Client: Which surface does my binder cover? The target is a MarR family winged helix-turn-helix transcriptional regulator from Alphaproteobacteria.

Target sequence: MAPAGLSVSQFSILSLLQAYQSLKITSLAEMLSMERTTLVRALKPLQAAGWIVAGRADSGRAFDVTLSPSGDAKVAEAIPLWKSAQDAFEREVGQDRAVRIRDEILELNLGG

Starting minibinder sequence: MSEEEGLSPAERAERHRRFMRNAAILIPILERLAERIGDPAALRLATYIAGLMLDDLIRFRRHQ

In silico complex, binder last:
Amino acid sequence: MAPAGLSVSQFSILSLLQAYQSLKITSLAEMLSMERTTLVRALKPLQAAGWIVAGRADSGRAFDVTLSPSGDAKVAEAIPLWKSAQDAFEREVGQDRAVRIRDEILELNLGG
Amino acid sequence: MSEEEGLSPAERAERHRRFMRNAAILIPILERLAERIGDPAALRLATYIAGLMLDDLIRFRRHQ
Repeated sequence: MAPAGLSVSQFSILSLLQAYQSLKITSLAEMLSMERTTLVRALKPLQAAGWIVAGRADSGRAFDVTLSPSGDAKVAEAIPLWKSAQDAFEREVGQDRAVRIRDEILELNLGG
Repeated sequence: MSEEEGLSPAERAERHRRFMRNAAILIPILERLAERIGDPAALRLATYIAGLMLDDLIRFRRHQ
């Protein structure tokens, strides 16, 4: 399911940008565990949709990535839909199992 | 409640970073799996994990 016309990966990127306001590409890549070139490629559809803006840093270093006003609106539209899907999943698997799933994800040592 | 686990701010930030990394790695894997085998459960799990990321981001940023 892709509520609001977003893939799960796209929602993850946009929600990170909404939470941090602006992130350098290197920081965003680190948070998403992506190589920079892979991230730039993933950002292209979001930029083409007008949801993100890549801007220059004042010092002329790597560009910052920020949500545009339409991107912020898109995240705001998507959030209640994602929360509804989250609630439905938790009801289906039960609260105890949902907590265990979160705990297991935290305890994984992926790429660590 | 989670603060009563005796975690320092540095330890809490590390758990936040670990969760975000693990979630970011799992989501595209589950999306690809859902695509390849047509299993809606994989997509539902990926969706759920992204929701947990959002919750963690809101909680972490609210206390910064």

Consultant: Its two helices cover a largely helical surface, with nonpolar patches around the target's Val8, Leu16, Trp82 and Ile105, and charged residues such as Lys83 and Glu92. The structures and binding effects here are all computed, so they may be mistaken. Each trial makes replacements in the binder and is compared with the baseline, the best design so far.

Client: What happens with Y48W and R61E together?

Consultant: The pair is predicted to bind more weakly. Trp48 keeps tyrosine's contacts, including the hydrogen bond to target Glu90, and also reaches Ala98, Ile101 and Arg102. Glu61 stays against target Tyr20 but trades Ala19 for Met31. The binder's first helix also loses packing against target Leu16 and Leu106. Either replacement could be responsible.

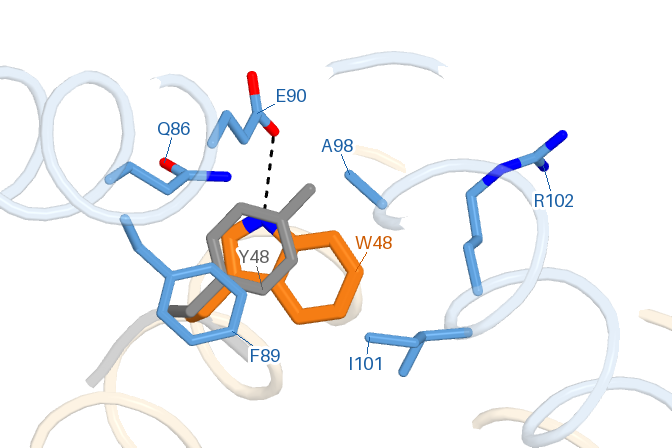
Y48W near target Phe89, Glu90 and Ile101, with the old side chain gray, the new one orange and target residues blue. Here and below, any dashes link polar atoms that lie close in one sampled model; the discussion ignores those that don't recur across predictions.

Client: How about A50G?

Consultant: No real change in affinity is predicted, so the baseline stands. Alanine's methyl group rests on target Phe11 and Trp82, whereas glycine only grazes them. That packing seems dispensable.

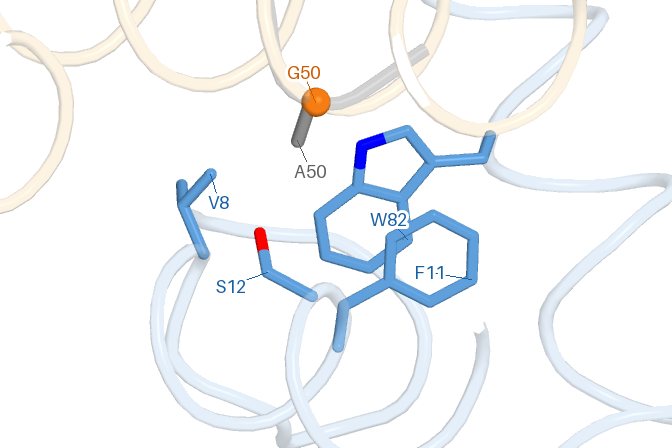
A50G beside target Val8, Phe11 and Trp82.

Client: And I25E with L57F?

Consultant: Together they are expected to hurt. Glu25 adds a hydrogen bond to target Ser33, but places a charge against nonpolar Leu110, where isoleucine sat. Phe57 keeps target Leu16 and Ala19 while exchanging Ser15 for Tyr20. Binder Met20, Asn22 and Ala50 each lose some packing. The charge or the bulkier ring could be the cause.

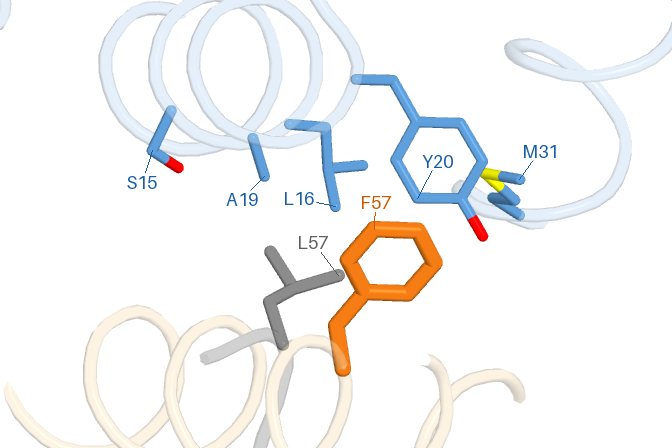
L57F among target Ser15, Leu16, Ala19 and Tyr20.

Client: What does L54Q do?

Consultant: It is predicted to boost binding and becomes the baseline. Glutamine preserves leucine's packing against target Phe11 and Ile79, and its amide adds a hydrogen bond to Lys83. It probably suits this border between nonpolar and charged surface because it can serve both.

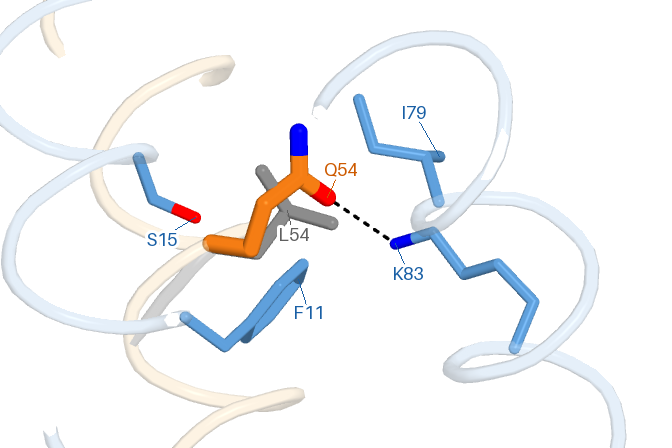
L54Q with target Phe11, Ile79 and Lys83.

Client: What about R15F?

Consultant: Predicted binding is about the same, and Arg15 stays. Either side chain lies against target Leu106. Binder Arg18 gains packing there and hydrogen bonds to the target's Glu107 and Leu108 backbone, with no evident net benefit.

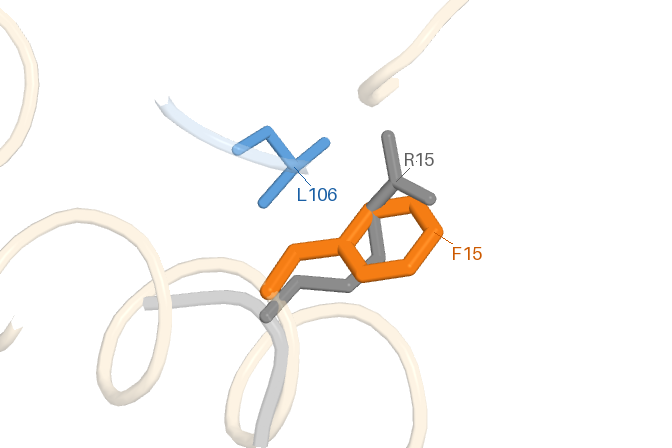
R15F next to target Leu106.

Client: And F19W?

Consultant: That is expected to reduce affinity. Tryptophan retains phenylalanine's contacts with target Ile105 and Leu106 and adds Arg102. The contacts don't explain the result, though the larger ring may fit less comfortably.

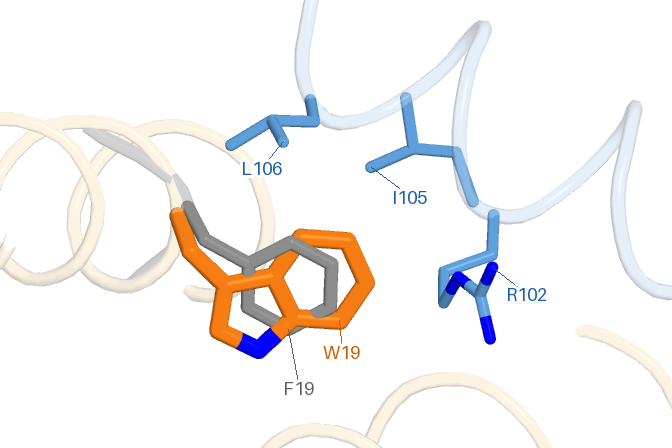
F19W against target Arg102, Ile105 and Leu106.

Client: How does P28R fare?

Consultant: It gives a predicted gain and is carried forward. Proline only brushes target Ser9, while arginine hydrogen bonds to the backbone of Leu32 and Ser33 and lies against Met34. Its long side chain is a good donor for backbone carbonyls, and removing proline may also steady the binder's first helix. Binder Arg21 picks up target Ser33 but loses a hydrogen bond to the Gly111 backbone.

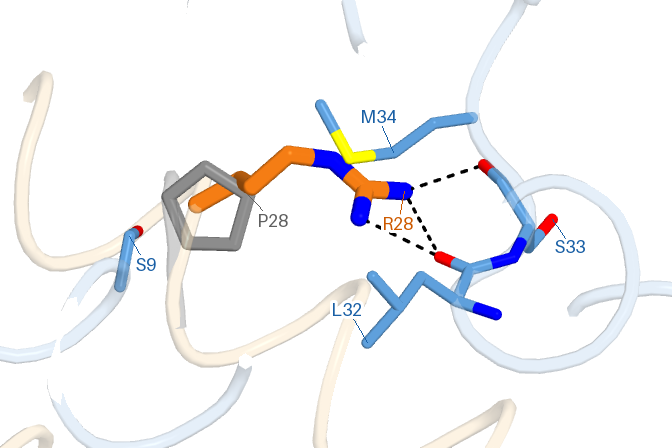
P28R near target Leu32, Ser33 and Met34.

Client: What if the replacement is M53A?

Consultant: It is expected neither to help nor to hurt much, so Met53 remains. Methionine touches target Ser12, and alanine makes no lasting contact. That contact apparently contributes little.

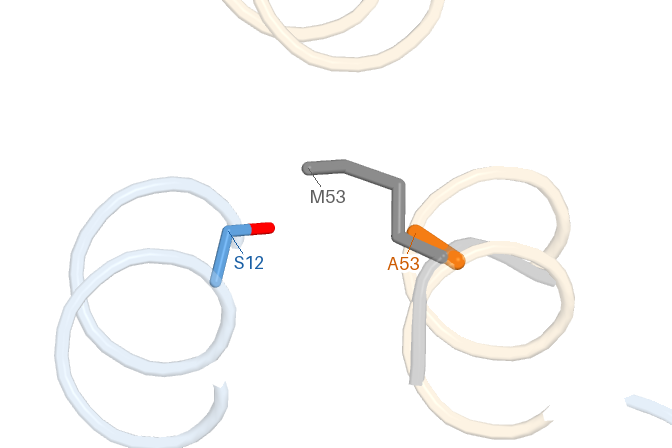
M53A opposite target Ser12.

Client: And L45M?

Consultant: Affinity is predicted to hold about level, leaving the baseline alone. Both nonpolar side chains sit against target Phe89. Binder Arg59 is no longer close to the like charge of target Arg102, but that brings no clear advantage.

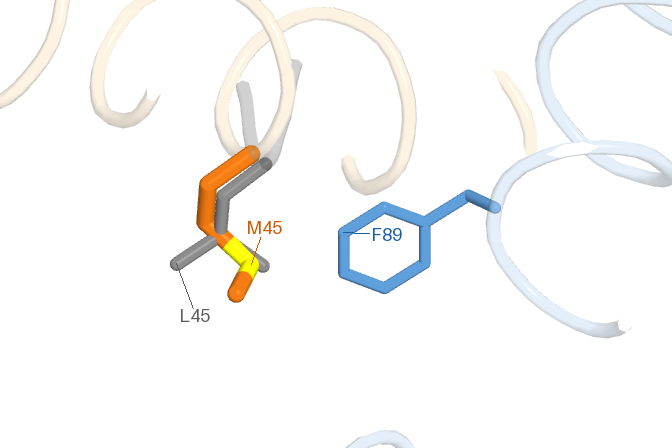
L45M beside target Phe89.

Client: What comes of T47I?

Consultant: This design is predicted to bind more tightly and takes over as the baseline. Isoleucine keeps threonine's packing on target Pro3 and Trp82, along with the hydrogen bond from the binder backbone to Trp82, and also reaches Ala2. Exchanging a hydroxyl for more hydrocarbon plausibly suits these nonpolar neighbours.

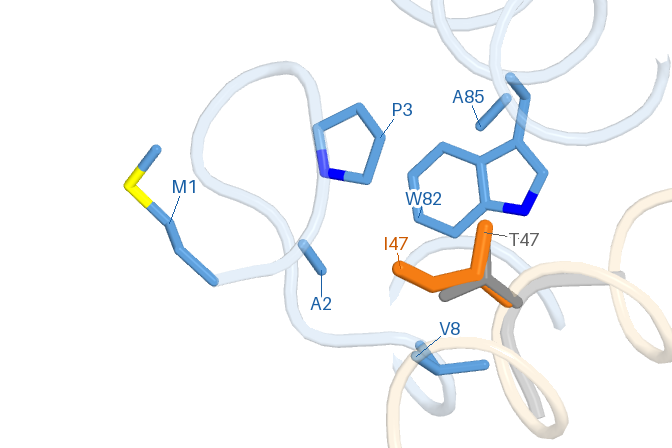
T47I with target Ala2, Pro3 and Trp82.

Client: What about M20Y, A50G and R61M at once?

Consultant: The combination is expected to enhance affinity, and all three enter the baseline. Binder Met20 hardly reaches target Leu16 and Met31, whereas the new tyrosine rests on Leu16 and Leu32 and hydrogen bonds to the Ser12 backbone. Gly50 again gives up most of alanine's packing. Met61 keeps arginine's packing on target Ala19 and Tyr20 but loses its hydrogen bond to the Ala19 backbone. The new tyrosine is a plausible contributor, though this trial cannot isolate it.

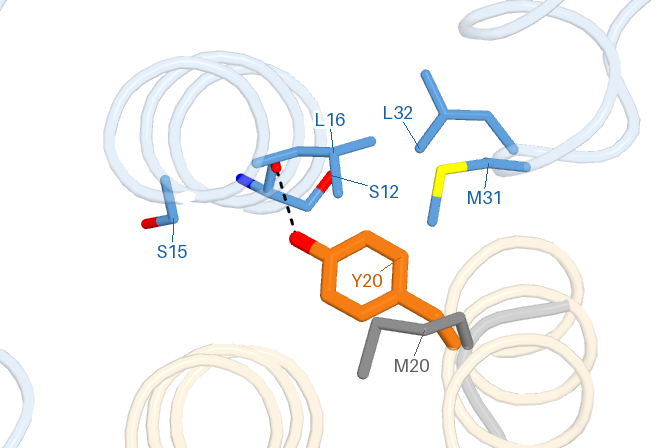
M20Y among target Ser12, Leu16 and Leu32.

Client: How does H16F compare?

Consultant: Little difference in binding is predicted, so His16 is retained. Histidine's hydrogen bond to target Tyr20 gives way to phenylalanine packing against Met31, perhaps an even trade.

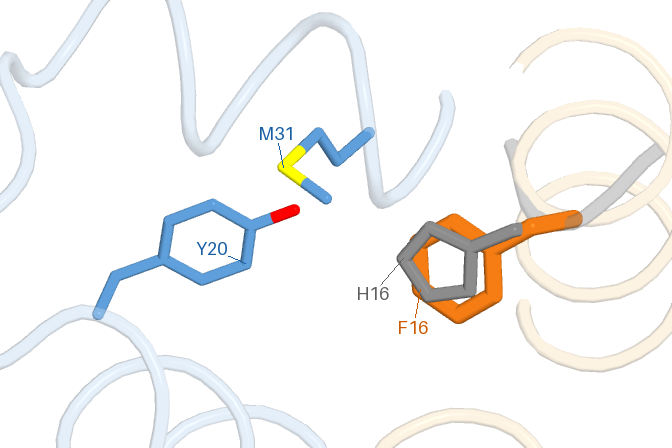
H16F near target Tyr20 and Met31.

Client: And R44Y?

Consultant: It is predicted to diminish binding. Arginine forms a salt bridge with target Glu92. Tyrosine lies against Phe89 and Glu92 and hydrogen bonds to the backbone of Ala88 and Phe89, but these contacts seem not to make up for the lost charge pair.

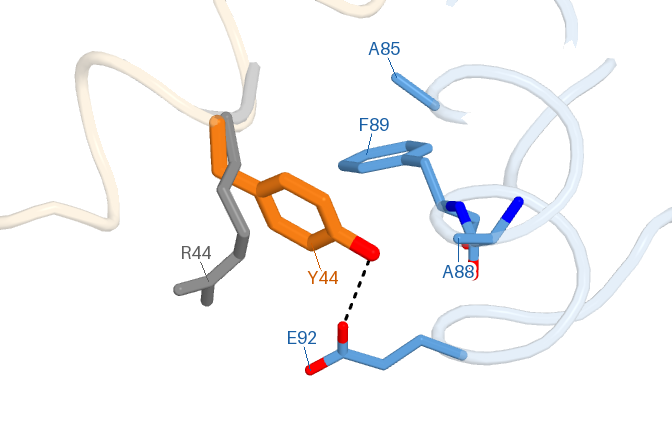
R44Y with target Ala88, Phe89 and Glu92.

Client: What does L43F do?

Consultant: The result is a predicted loss. Leucine rests against target Met1, which phenylalanine scarcely meets, and binder Gln54 loses its hydrogen bond to target Lys83. The rigid ring may shift how the second helix sits.

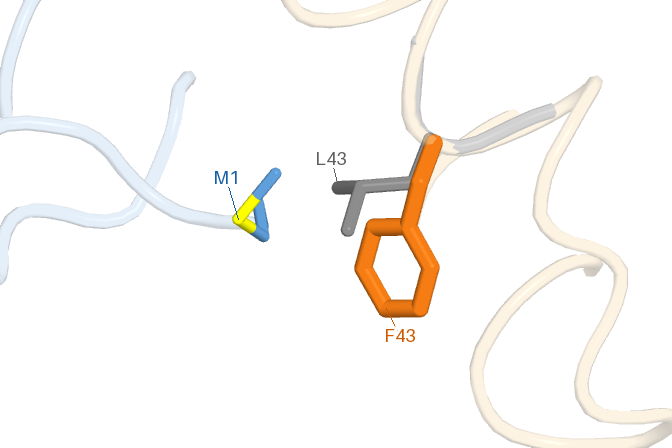
L43F near target Met1.

Client: How about H16R, A46H and L57F together?

Consultant: They are expected to hurt badly. In the baseline, His16 hydrogen bonds to target Tyr20, Ala46 skims Val8, and Leu57 fits against Ser15, Leu16 and Ala19. The variant has no reliably predicted binding arrangement, so its contacts cannot be read. All three side chains grow, making crowding possible, but no single one can be blamed.

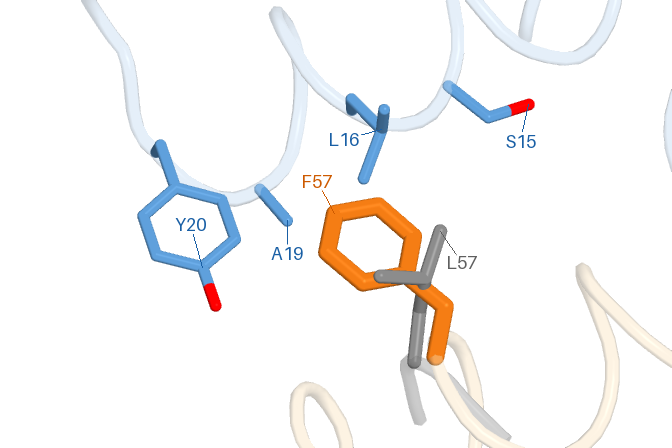
L57F with target Ser15, Leu16, Ala19 and Tyr20.

Client: And I27W?

Consultant: That design is predicted to bind far more weakly. Isoleucine contacts target Val8, and tryptophan extends to Ser9 and Met34 too. Binder Gln54 gains a hydrogen bond to target Ser15, but binder Tyr20 loses its hold on the target's Ser12 backbone and Leu32, and binder His16 loses its hydrogen bond to target Tyr20. The large ring probably pushes the first helix out of place.

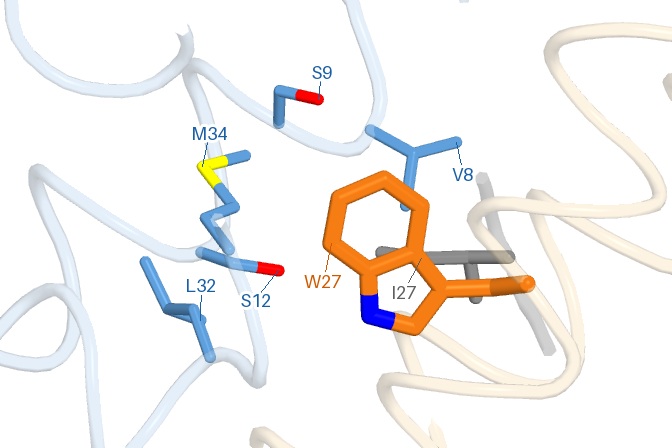
I27W beside target Val8, Ser9 and Met34.

Client: What happens with L43I, R44Q and Y48M?

Consultant: A large loss is predicted. Ile43 leaves target Met1 and only grazes Val8. Gln44 cannot form the salt bridge to target Glu92. Met48 keeps target Phe89 and Ile101 but loses tyrosine's contacts with Gln86 and Glu90, hydrogen bond included. Binder Gln54 also lets go of target Lys83. Much of the second helix's polar anchoring disappears, though each replacement's share is unknown.

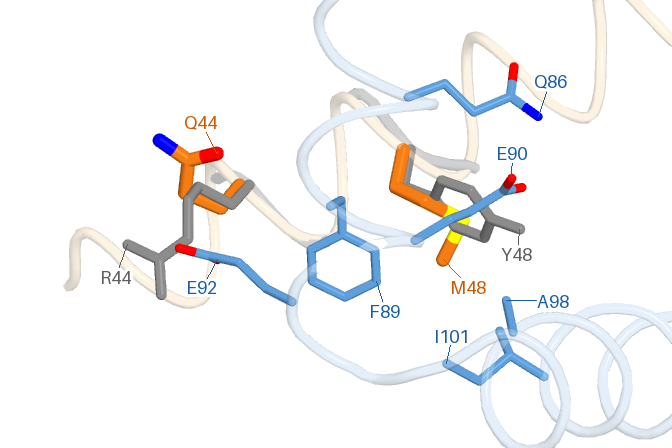
Y48M and R44Q near target Gln86, Phe89, Glu90 and Glu92.

Client: What about L33R with I58V?

Consultant: The pair is expected to help and joins the baseline. Neither position makes lasting contact with the target, before or after. Binder His16 gains packing against target Met31, but the contacts offer no clear explanation, and any effect is presumably indirect.

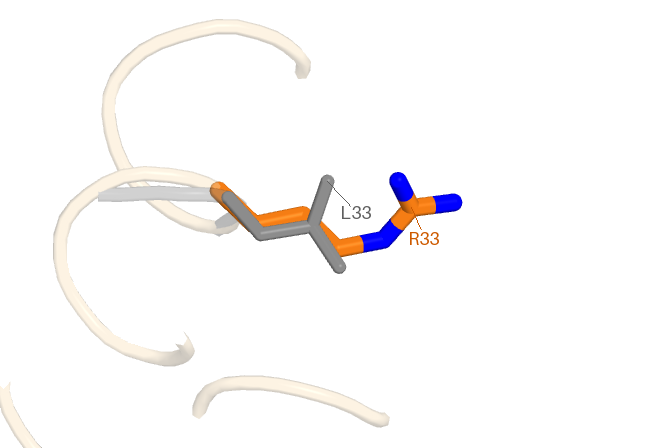
L33R, with no target residue close enough to be drawn.

Client: And R28P?

Consultant: It is predicted to diminish binding sharply. Arginine's hydrogen bonds to the target's Leu32 and Ser33 backbone vanish, and proline makes no stable contact. Binder His16 loses target Tyr20 and Met31, and binder Tyr20 loses its hydrogen bond to the target's Ser12 backbone. This suggests that Arg28 helps seat the first helix, through its own bonds, by avoiding proline's distortion, or both.

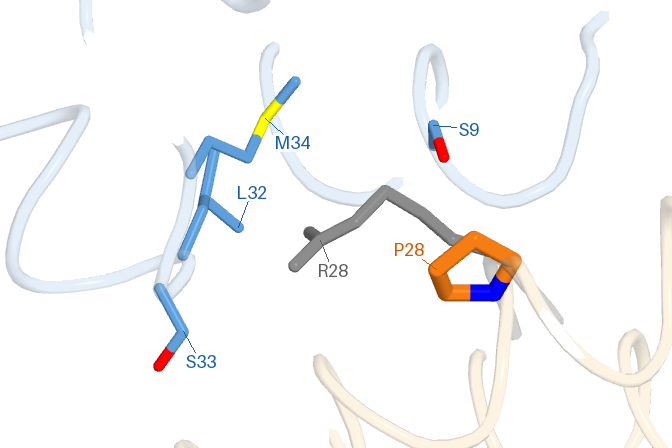
R28P near target Leu32, Ser33 and Met34.

Client: Which design is best overall?

Consultant: The one carrying M20Y, P28R, L33R, T47I, A50G, L54Q, I58V and R61M. It is predicted to bind far more tightly than the starting design, with a confidently modelled interface.

Final sequence: MSEEEGLSPAERAERHRRFYRNAAILIRILERRAERIGDPAALRLAIYIGGLMQDDLVRFMRHQ

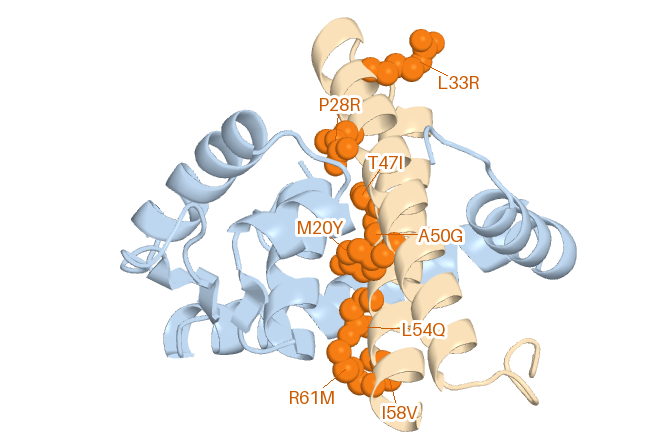
The final complex, with the target pale blue, the binder pale orange and side chains that differ from the start as orange spheres.

Client: So what does this target want from a binder?

Consultant: The predictions favor snug nonpolar packing alongside well-placed polar groups. On the binder's first helix, that means Phe19 against target Ile105 and Leu106, Ile27 against Val8, and Arg28 bonding to the Leu32 and Ser33 backbone. Binder Tyr20 offers both a ring and a hydroxyl, though its benefit is not isolated. Binder Asn22 and Glu31 also bond to the target backbone but are never varied.

On the second helix, they favor Leu43 by target Met1, a positive Arg44 for Glu92, nonpolar Ile47 by Pro3 and Trp82, and Gln54 bridging Phe11, Ile79 and Lys83. Tyr48 and Leu57 look worth keeping, although their replacements come only in combinations. Binder positions 15, 16, 45, 50 and 53 tolerate the single replacements tried.

The predictions argue against tryptophan at 19 or 27, proline at 28, phenylalanine at 43 and giving up the charge at 44. A larger side chain that touches more of this target can still be predicted to bind more weakly.